Changing a nanobody against EutN

The target is the bacterial ethanolamine utilization protein EutN.

Target sequence: MQLAKVIGSVVSTQKSASLLGKKLMVITWVNLDGSGPAQNEKLEEIAVDSVGAGVGELVLVTRGSSARKIFPEPNQAIDLAIVGIIDTIDRF

Starting nanobody, numbered sequentially along its chain: QVQLQESGGGLVQPGGSLRLSCIASGRTFRINLVGWFRQVPGKERTFVSGIDWESGIAYYVNSVKGRFTISRDRAKNTVYLQMNSLKPEDTAVYYCAANDKETYDDYWGQGTQVTVSS

A model of the two together, with the target as the first chain:
Amino acid sequence: MQLAKVIGSVVSTQKSASLLGKKLMVITWVNLDGSGPAQNEKLEEIAVDSVGAGVGELVLVTRGSSARKIFPEPNQAIDLAIVGIIDTIDRF
Amino acid sequence: QVQLQESGGGLVQPGGSLRLSCIASGRTFRINLVGWFRQVPGKERTFVSGIDWESGIAYYVNSVKGRFTISRDRAKNTVYLQMNSLKPEDTAVYYCAANDKETYDDYWGQGTQVTVSS
Repeated sequence: MQLAKVIGSVVSTQKSASLLGKKLMVITWVNLDGSGPAQNEKLEEIAVDSVGAGVGELVLVTRGSSARKIFPEPNQAIDLAIVGIIDTIDRF
Repeated sequence: QVQLQESGGGLVQPGGSLRLSCIASGRTFRINLVGWFRQVPGKERTFVSGIDWESGIAYYVNSVKGRFTISRDRAKNTVYLQMNSLKPEDTAVYYCAANDKETYDDYWGQGTQVTVSS
């Protein structure tokens, strides 16, 4: 799981049955302190939103098999999932 | 090789408190982030709160802000979730998850039931 910022949404006319009723969001990875794009990460990626995240929000994203565990049914089409909208970061 | 064990769940009245614990054993990796998730049957598992293992920076979702406090004890390999002012909406199975700093893989506990009911 990693922090990301939502920078856009994807309008898709084609979804697998496992993605029906879910939004696809464009994200960029950020550091754990919420700063900047994370080093050595792909600049933009697509994640399935399970929590109603909006553009500009800080989110937690899970990968691979962990992303597929988020849903009540097995879902092999999901590589990245938004699992929470971060409201508060307690650092200083 | 990593095993996570949650404890501290139970039945509590609205307005009550519980403290969840998550103990990591068999650790063979550097912990990046540890978090709590919750799931109601038939719904997606959703993030509740997390903590950066090294720095202690804590993260909260809006629905638990001001009611829940996450902390960790690095010497005991334990993460805590203090849950105060519990509401019926907090009823769920609570899962602990730890993120591997090198691989970004997550390891999951088996879950502990929290039930808030009068």

All structures and outcomes here are computed predictions, and none was measured.

Problem: Round 1 puts tryptophan in place of the binder's Leu33, a CDR1 residue resting against target Met1. How does the design fare?

Solution: Predicted binding is weaker, and the starting design remains the running best. The variant has no reliable placement on the target, perhaps because the double ring is too bulky here.

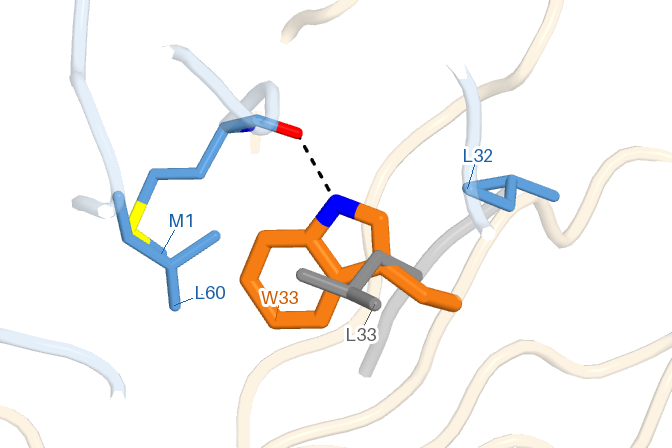
Tryptophan in place of Leu33 near target Met1, Leu32 and Leu60, with the old side chain gray, the new one orange and the target's residues blue. Each close-up shows one of several predicted models, with close polar atoms joined by dashes; a bond that most other predictions lack is treated as absent in the text.

Problem: Round 2 puts asparagine in place of Tyr59 in CDR2 and glycine in place of Asp106 in CDR3. Tyr59 touches target Leu3, Ile86 and Ile89 and hydrogen-bonds to the target's Leu32 backbone. Asp106 touches target Met1 and Ser66 and hydrogen-bonds to the Met1 backbone. What follows?

Solution: Predicted binding is greatly reduced, so both changes are dropped. The binding arrangement becomes uncertain, and losing either the ring or the carboxylate could be responsible.

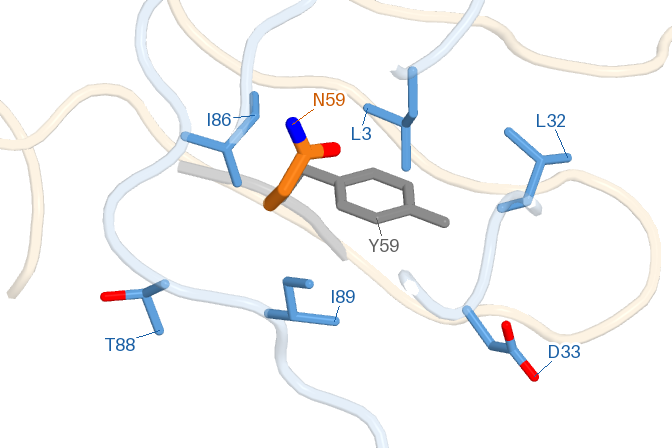
Asparagine in place of Tyr59, overlaid on the earlier design's pose, near target Leu3, Leu32, Ile86 and Ile89.

Problem: Round 3 puts aspartate in place of Ala58 in CDR2, whose backbone hydrogen-bonds to that of target Asp90. What is the effect?

Solution: The variant underperforms badly in silico and is discarded. It finds no convincing fit, plausibly because its new negative charge lies beside that of Asp90.

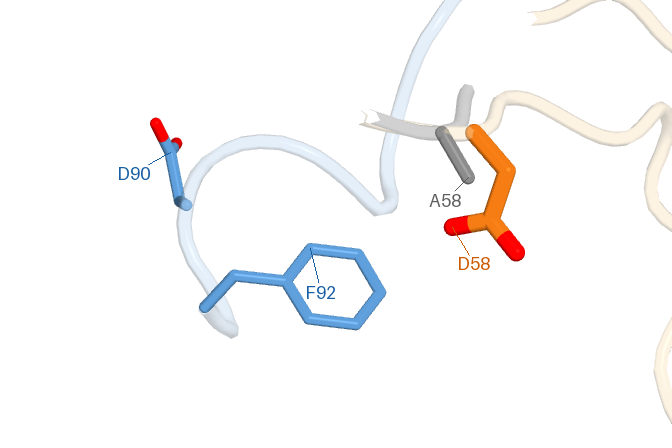
Aspartate in place of Ala58, with target Asp90 and Phe92.

Problem: Round 4 puts asparagine in place of Ile57 in CDR2 and methionine in place of Asn99 in CDR3. The old residues touch target Arg91 and Met1, respectively. How does the pair do?

Solution: Predicted binding is reduced, and neither change is kept. With no dependable model of the complex, the loss cannot be traced to either one.

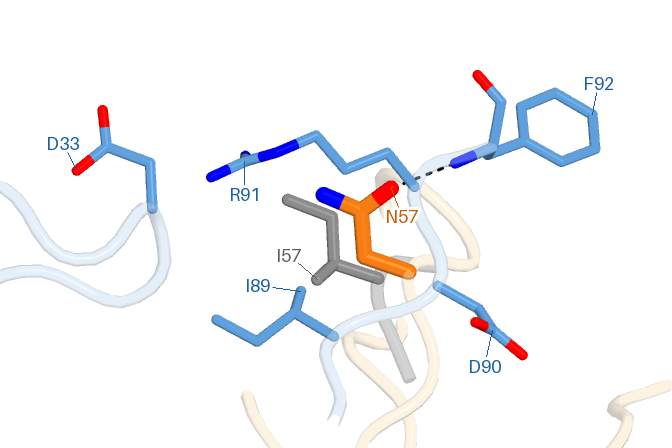
Asparagine in place of Ile57, near target Asp90, Arg91 and Phe92.

Problem: Round 5 puts threonine in place of Ile57, the neighbor of target Arg91. What happens?

Solution: Predicted binding is improved, making this the running best. Thr57 still touches Arg91, and the binder's framework Phe37 gains contact with target Leu60 and Thr62. Threonine keeps isoleucine's branched shape but is smaller and more polar, which may suit this charged edge.

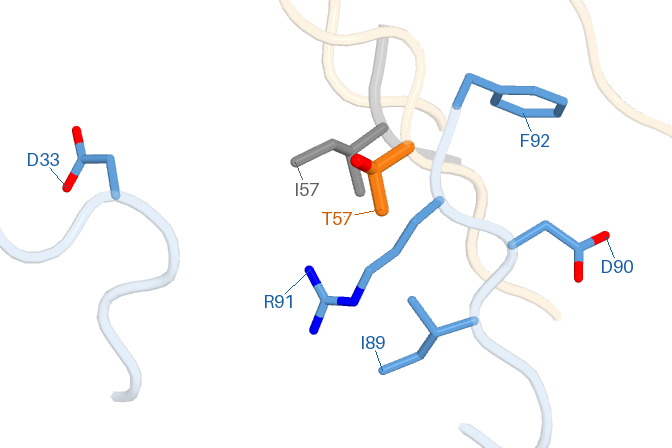
Threonine in place of Ile57, near target Asp90, Arg91 and Phe92.

Problem: Round 6 puts glutamate in place of Asp105, a CDR3 residue with no consistent target contact. Does it matter?

Solution: The variant underperforms the running best in silico and is set aside. Glu105 makes no lasting contact either, and binder Phe37 loses target Thr62. The local contacts offer no explanation.

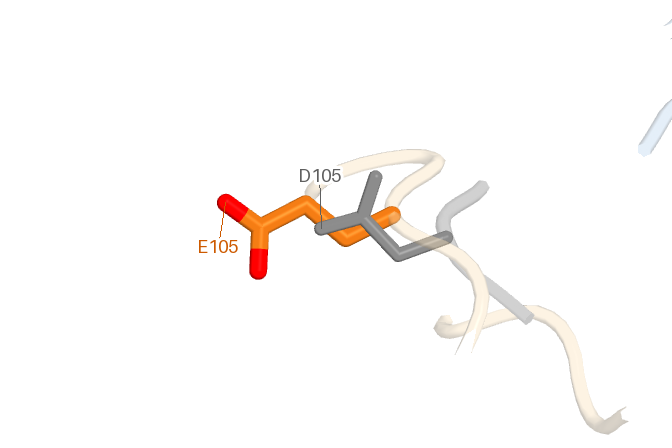
Glutamate in place of Asp105, with no target residue close enough to draw.

Problem: Round 7 puts alanine in place of Tyr59, which now lies against target Leu3, Leu32, Ile86 and Ile89. What results?

Solution: Predicted binding is much weaker, so tyrosine stays. Of those partners, Ala59 reaches only Ile86. Despite some new contacts elsewhere, binder Phe37 loses target Leu60 and Thr62, and binder Phe47 loses its backbone hydrogen bond to target Val83. A methyl group seems too small to cover this hydrophobic patch and keep the framework seated.

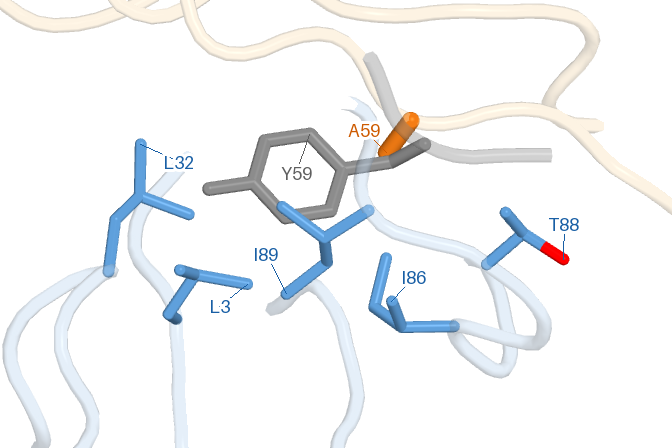
Alanine in place of Tyr59, with target Leu3, Leu32, Ile86 and Ile89.

Problem: Round 8 puts aspartate in place of Ser55 in CDR2, which grazes target Phe92, and glutamine in place of Asp106, which touches target Met1 and hydrogen-bonds to its backbone. How does this compare?

Solution: Predicted binding falls sharply, and the pair is dropped. The complex is poorly defined. Asp106's charge may suit the target's amino terminus, but the added charge at 55 could also be at fault.

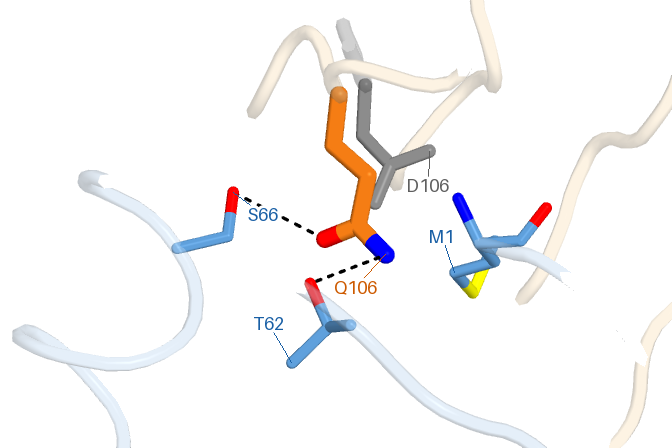
Glutamine in place of Asp106, with target Met1, Thr62 and Ser66.

Problem: Round 9 puts threonine in place of Ala58, the backbone partner of target Asp90. What does that do?

Solution: Predicted binding is weaker, and alanine is retained. The backbone hydrogen bond survives, so the contacts do not explain the loss. Since aspartate also underperformed, this position may prefer a small side chain.

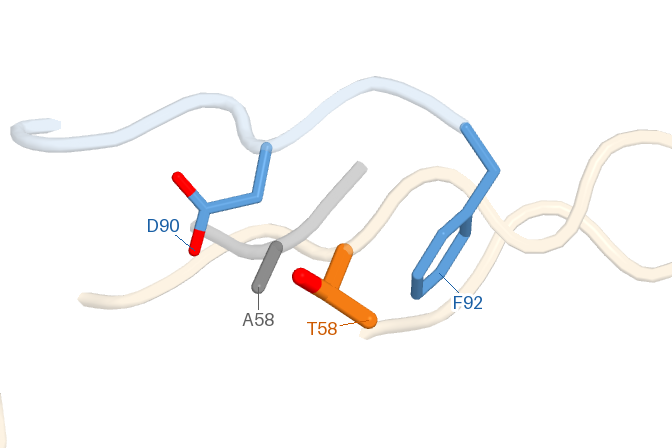
Threonine in place of Ala58, with target Asp90 and Phe92.

Problem: Round 10 puts phenylalanine in place of Tyr59, removing the hydroxyl from the ring that touches target Leu3, Leu32, Ile86 and Ile89. What is the outcome?

Solution: Predicted binding is essentially unchanged, and the running best keeps tyrosine. Phe59 holds the same partners, although binder Phe37 loses target Leu60 and Thr62. Set beside the alanine result, this suggests that the ring matters more than the hydroxyl.

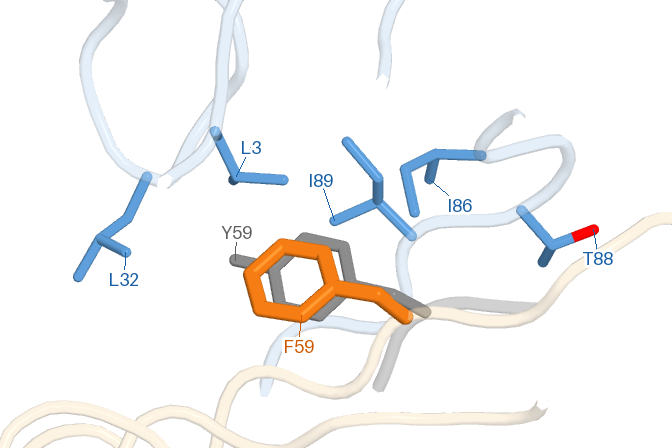
Phenylalanine in place of Tyr59, with target Leu3, Leu32, Ile86 and Ile89.

Problem: Round 11 puts leucine in place of Tyr104, a CDR3 residue lying against target Gln2. How does it fare?

Solution: Leucine underperforms in silico and is not kept. It only brushes target Met1, Gln2 and Arg63, and binder Phe37 loses target Thr62. A long, flat ring probably meets this polar surface better.

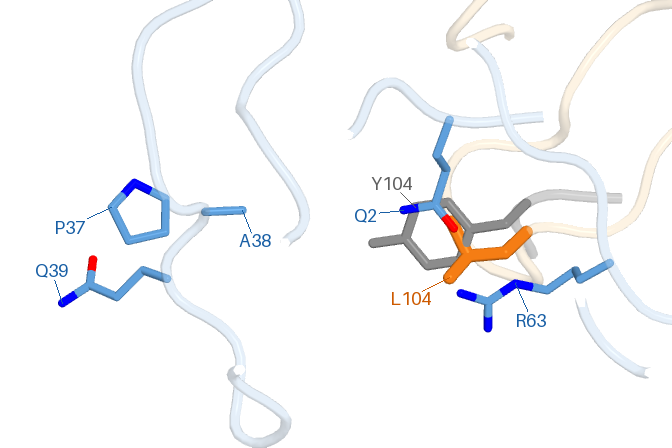
Leucine in place of Tyr104, near target Gln2 and Arg63.

Problem: Round 12 puts arginine in place of Ala97 in CDR3, which makes only glancing contact with target Met1. What follows?

Solution: Predicted binding is far weaker, so alanine stays. No trustworthy arrangement emerges. A long, positive side chain may crowd Met1 or be repelled by the target's amino terminus.

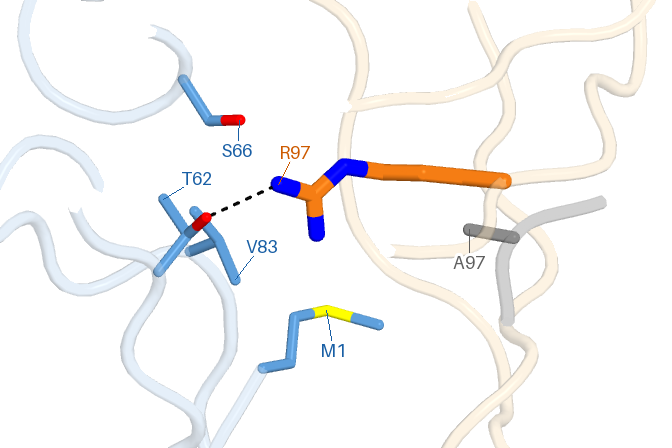
Arginine in place of Ala97, with target Met1, Thr62, Ser66 and Val83.

Problem: Round 13 puts glycine in place of Asn99, which rests on target Met1. What is the effect?

Solution: Predicted binding is stronger, and Gly99 joins Thr57 in the running best. Glycine hardly reaches Met1, but binder Tyr104 gains a backbone-to-backbone hydrogen bond with it. Removing the side chain may give CDR3 the room or flexibility to settle around the target's terminus.

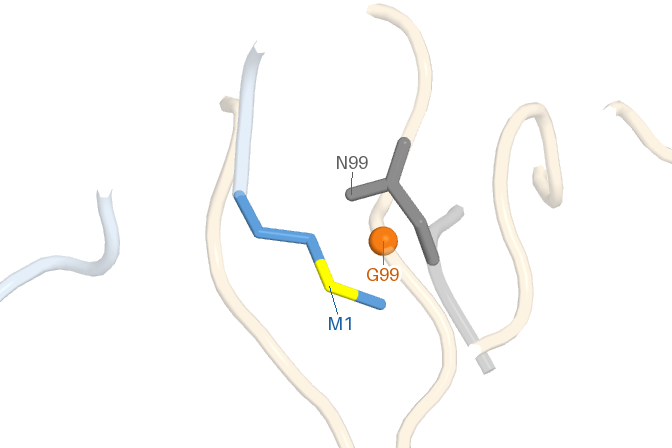
Glycine in place of Asn99, with target Met1.

Problem: Round 14 puts glutamate in place of Ser55, which skims target Phe92, and aspartate in place of Tyr59, which covers target Leu3, Leu32, Ile86 and Ile89 and hydrogen-bonds to the Leu32 backbone. What happens?

Solution: A large drop in predicted binding rules out the pair. The binder's placement is uncertain. A charge on the hydrophobic patch is a likely cause, though Glu55 may contribute.

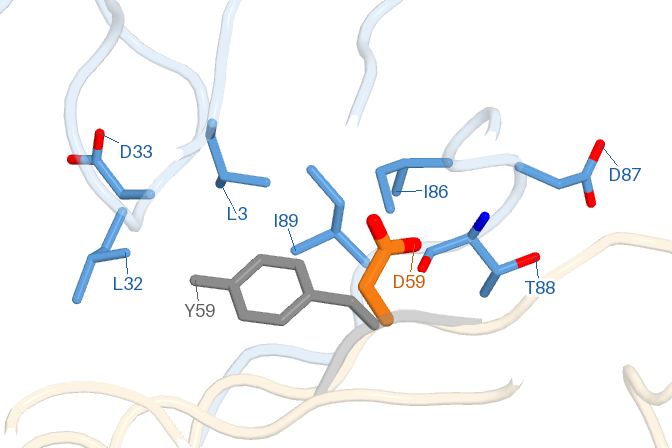
Aspartate in place of Tyr59, overlaid on the earlier design's pose, near target Leu3, Leu32, Ile86 and Ile89.

Problem: Round 15 puts glutamine in place of the binder's Asn32 in CDR1 and glutamate in place of Asp105. The old residues only just reach target Leu32 and Arg63, respectively. How does the pair do?

Solution: It outperforms the running best in silico, and both changes carry forward. Gln32 now rests on target Leu32, and Glu105 on target Arg63. Binder Asp106 gains a hydrogen bond to target Ser66 and binder Glu44 meets target Phe71, while binder Asp52 loses target Leu32. Longer side chains may close small gaps, but neither earns the credit alone. Glu105 underperformed in round 6, so any benefit from it presumably depends on Gly99 or Gln32.

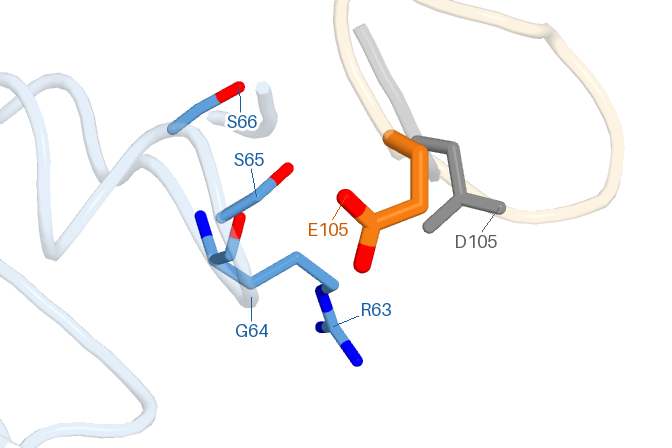
Glutamate in place of Asp105, near target Arg63 and Ser66.

Problem: Round 16 puts methionine in place of Thr57, beside target Arg91, and asparagine in place of Tyr59, which covers the target's Leu3, Leu32, Ile86 and Ile89 and hydrogen-bonds to the Leu32 backbone. What results?

Solution: Predicted binding is greatly reduced, and both changes are dropped. The model gives no secure fit. Losing the ring at 59 is consistent with earlier rounds, but methionine's share is unknown.

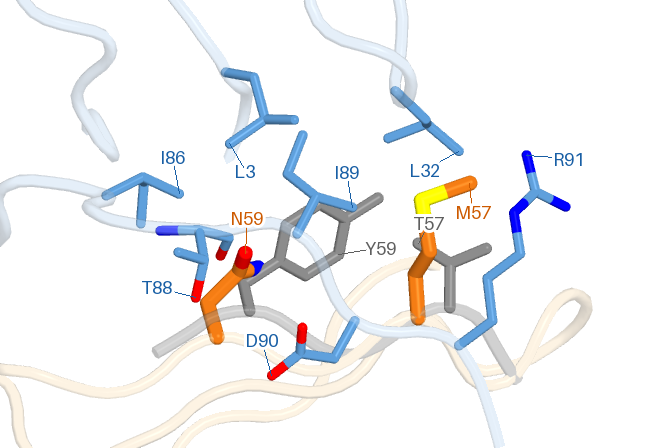
Methionine in place of Thr57 and asparagine in place of Tyr59, near target Leu3, Leu32, Ile86, Ile89 and Arg91.

The overall best is the round 15 design, carrying Gln32, Thr57, Gly99 and Glu105. It far outperforms the start in silico, although its interface is predicted with only moderate confidence.

Final sequence: QVQLQESGGGLVQPGGSLRLSCIASGRTFRIQLVGWFRQVPGKERTFVSGIDWESGTAYYVNSVKGRFTISRDRAKNTVYLQMNSLKPEDTAVYYCAAGDKETYEDYWGQGTQVTVSS

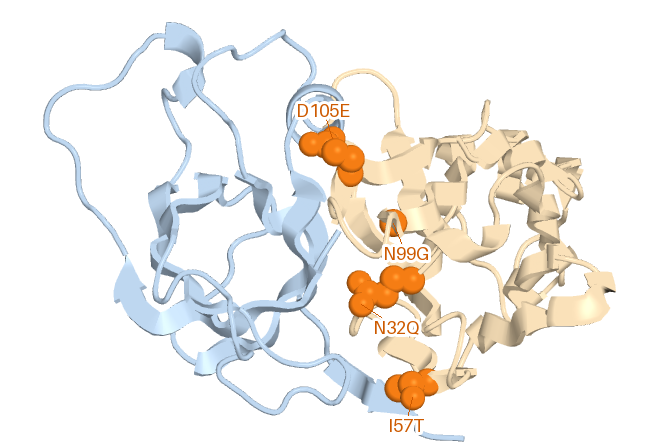
The final complex, with the target pale blue, the binder pale orange and the side chains that differ from the start as orange spheres.

Against EutN, the predictions favor an aromatic ring at binder position 59, over target Leu3, Leu32, Ile86 and Ile89. The best design also keeps framework Phe37 and Phe47 on the hydrophobic surface around target Leu60 and Val83, backbone hydrogen bonds from binder residues 45, 47, 58 and 60, and a salt bridge from binder Lys65 to target Asp87. Along the target's Asp90 and Arg91, the predictions favor alanine at 58 and threonine at 57.

Around target Met1, they favor leucine at 33, alanine at 97, glycine at 99 and tyrosine at 104, with Asp106 hydrogen-bonding to target Met1 and Ser66. Gln32 and Glu105 are supported only as a pair. The predictions argue against a small or charged residue at 59, a larger or acidic one at 58, and bulk at 33 or 97. Acids at 55 and replacements for Asp106 are also suspect, though they were tried only alongside other changes.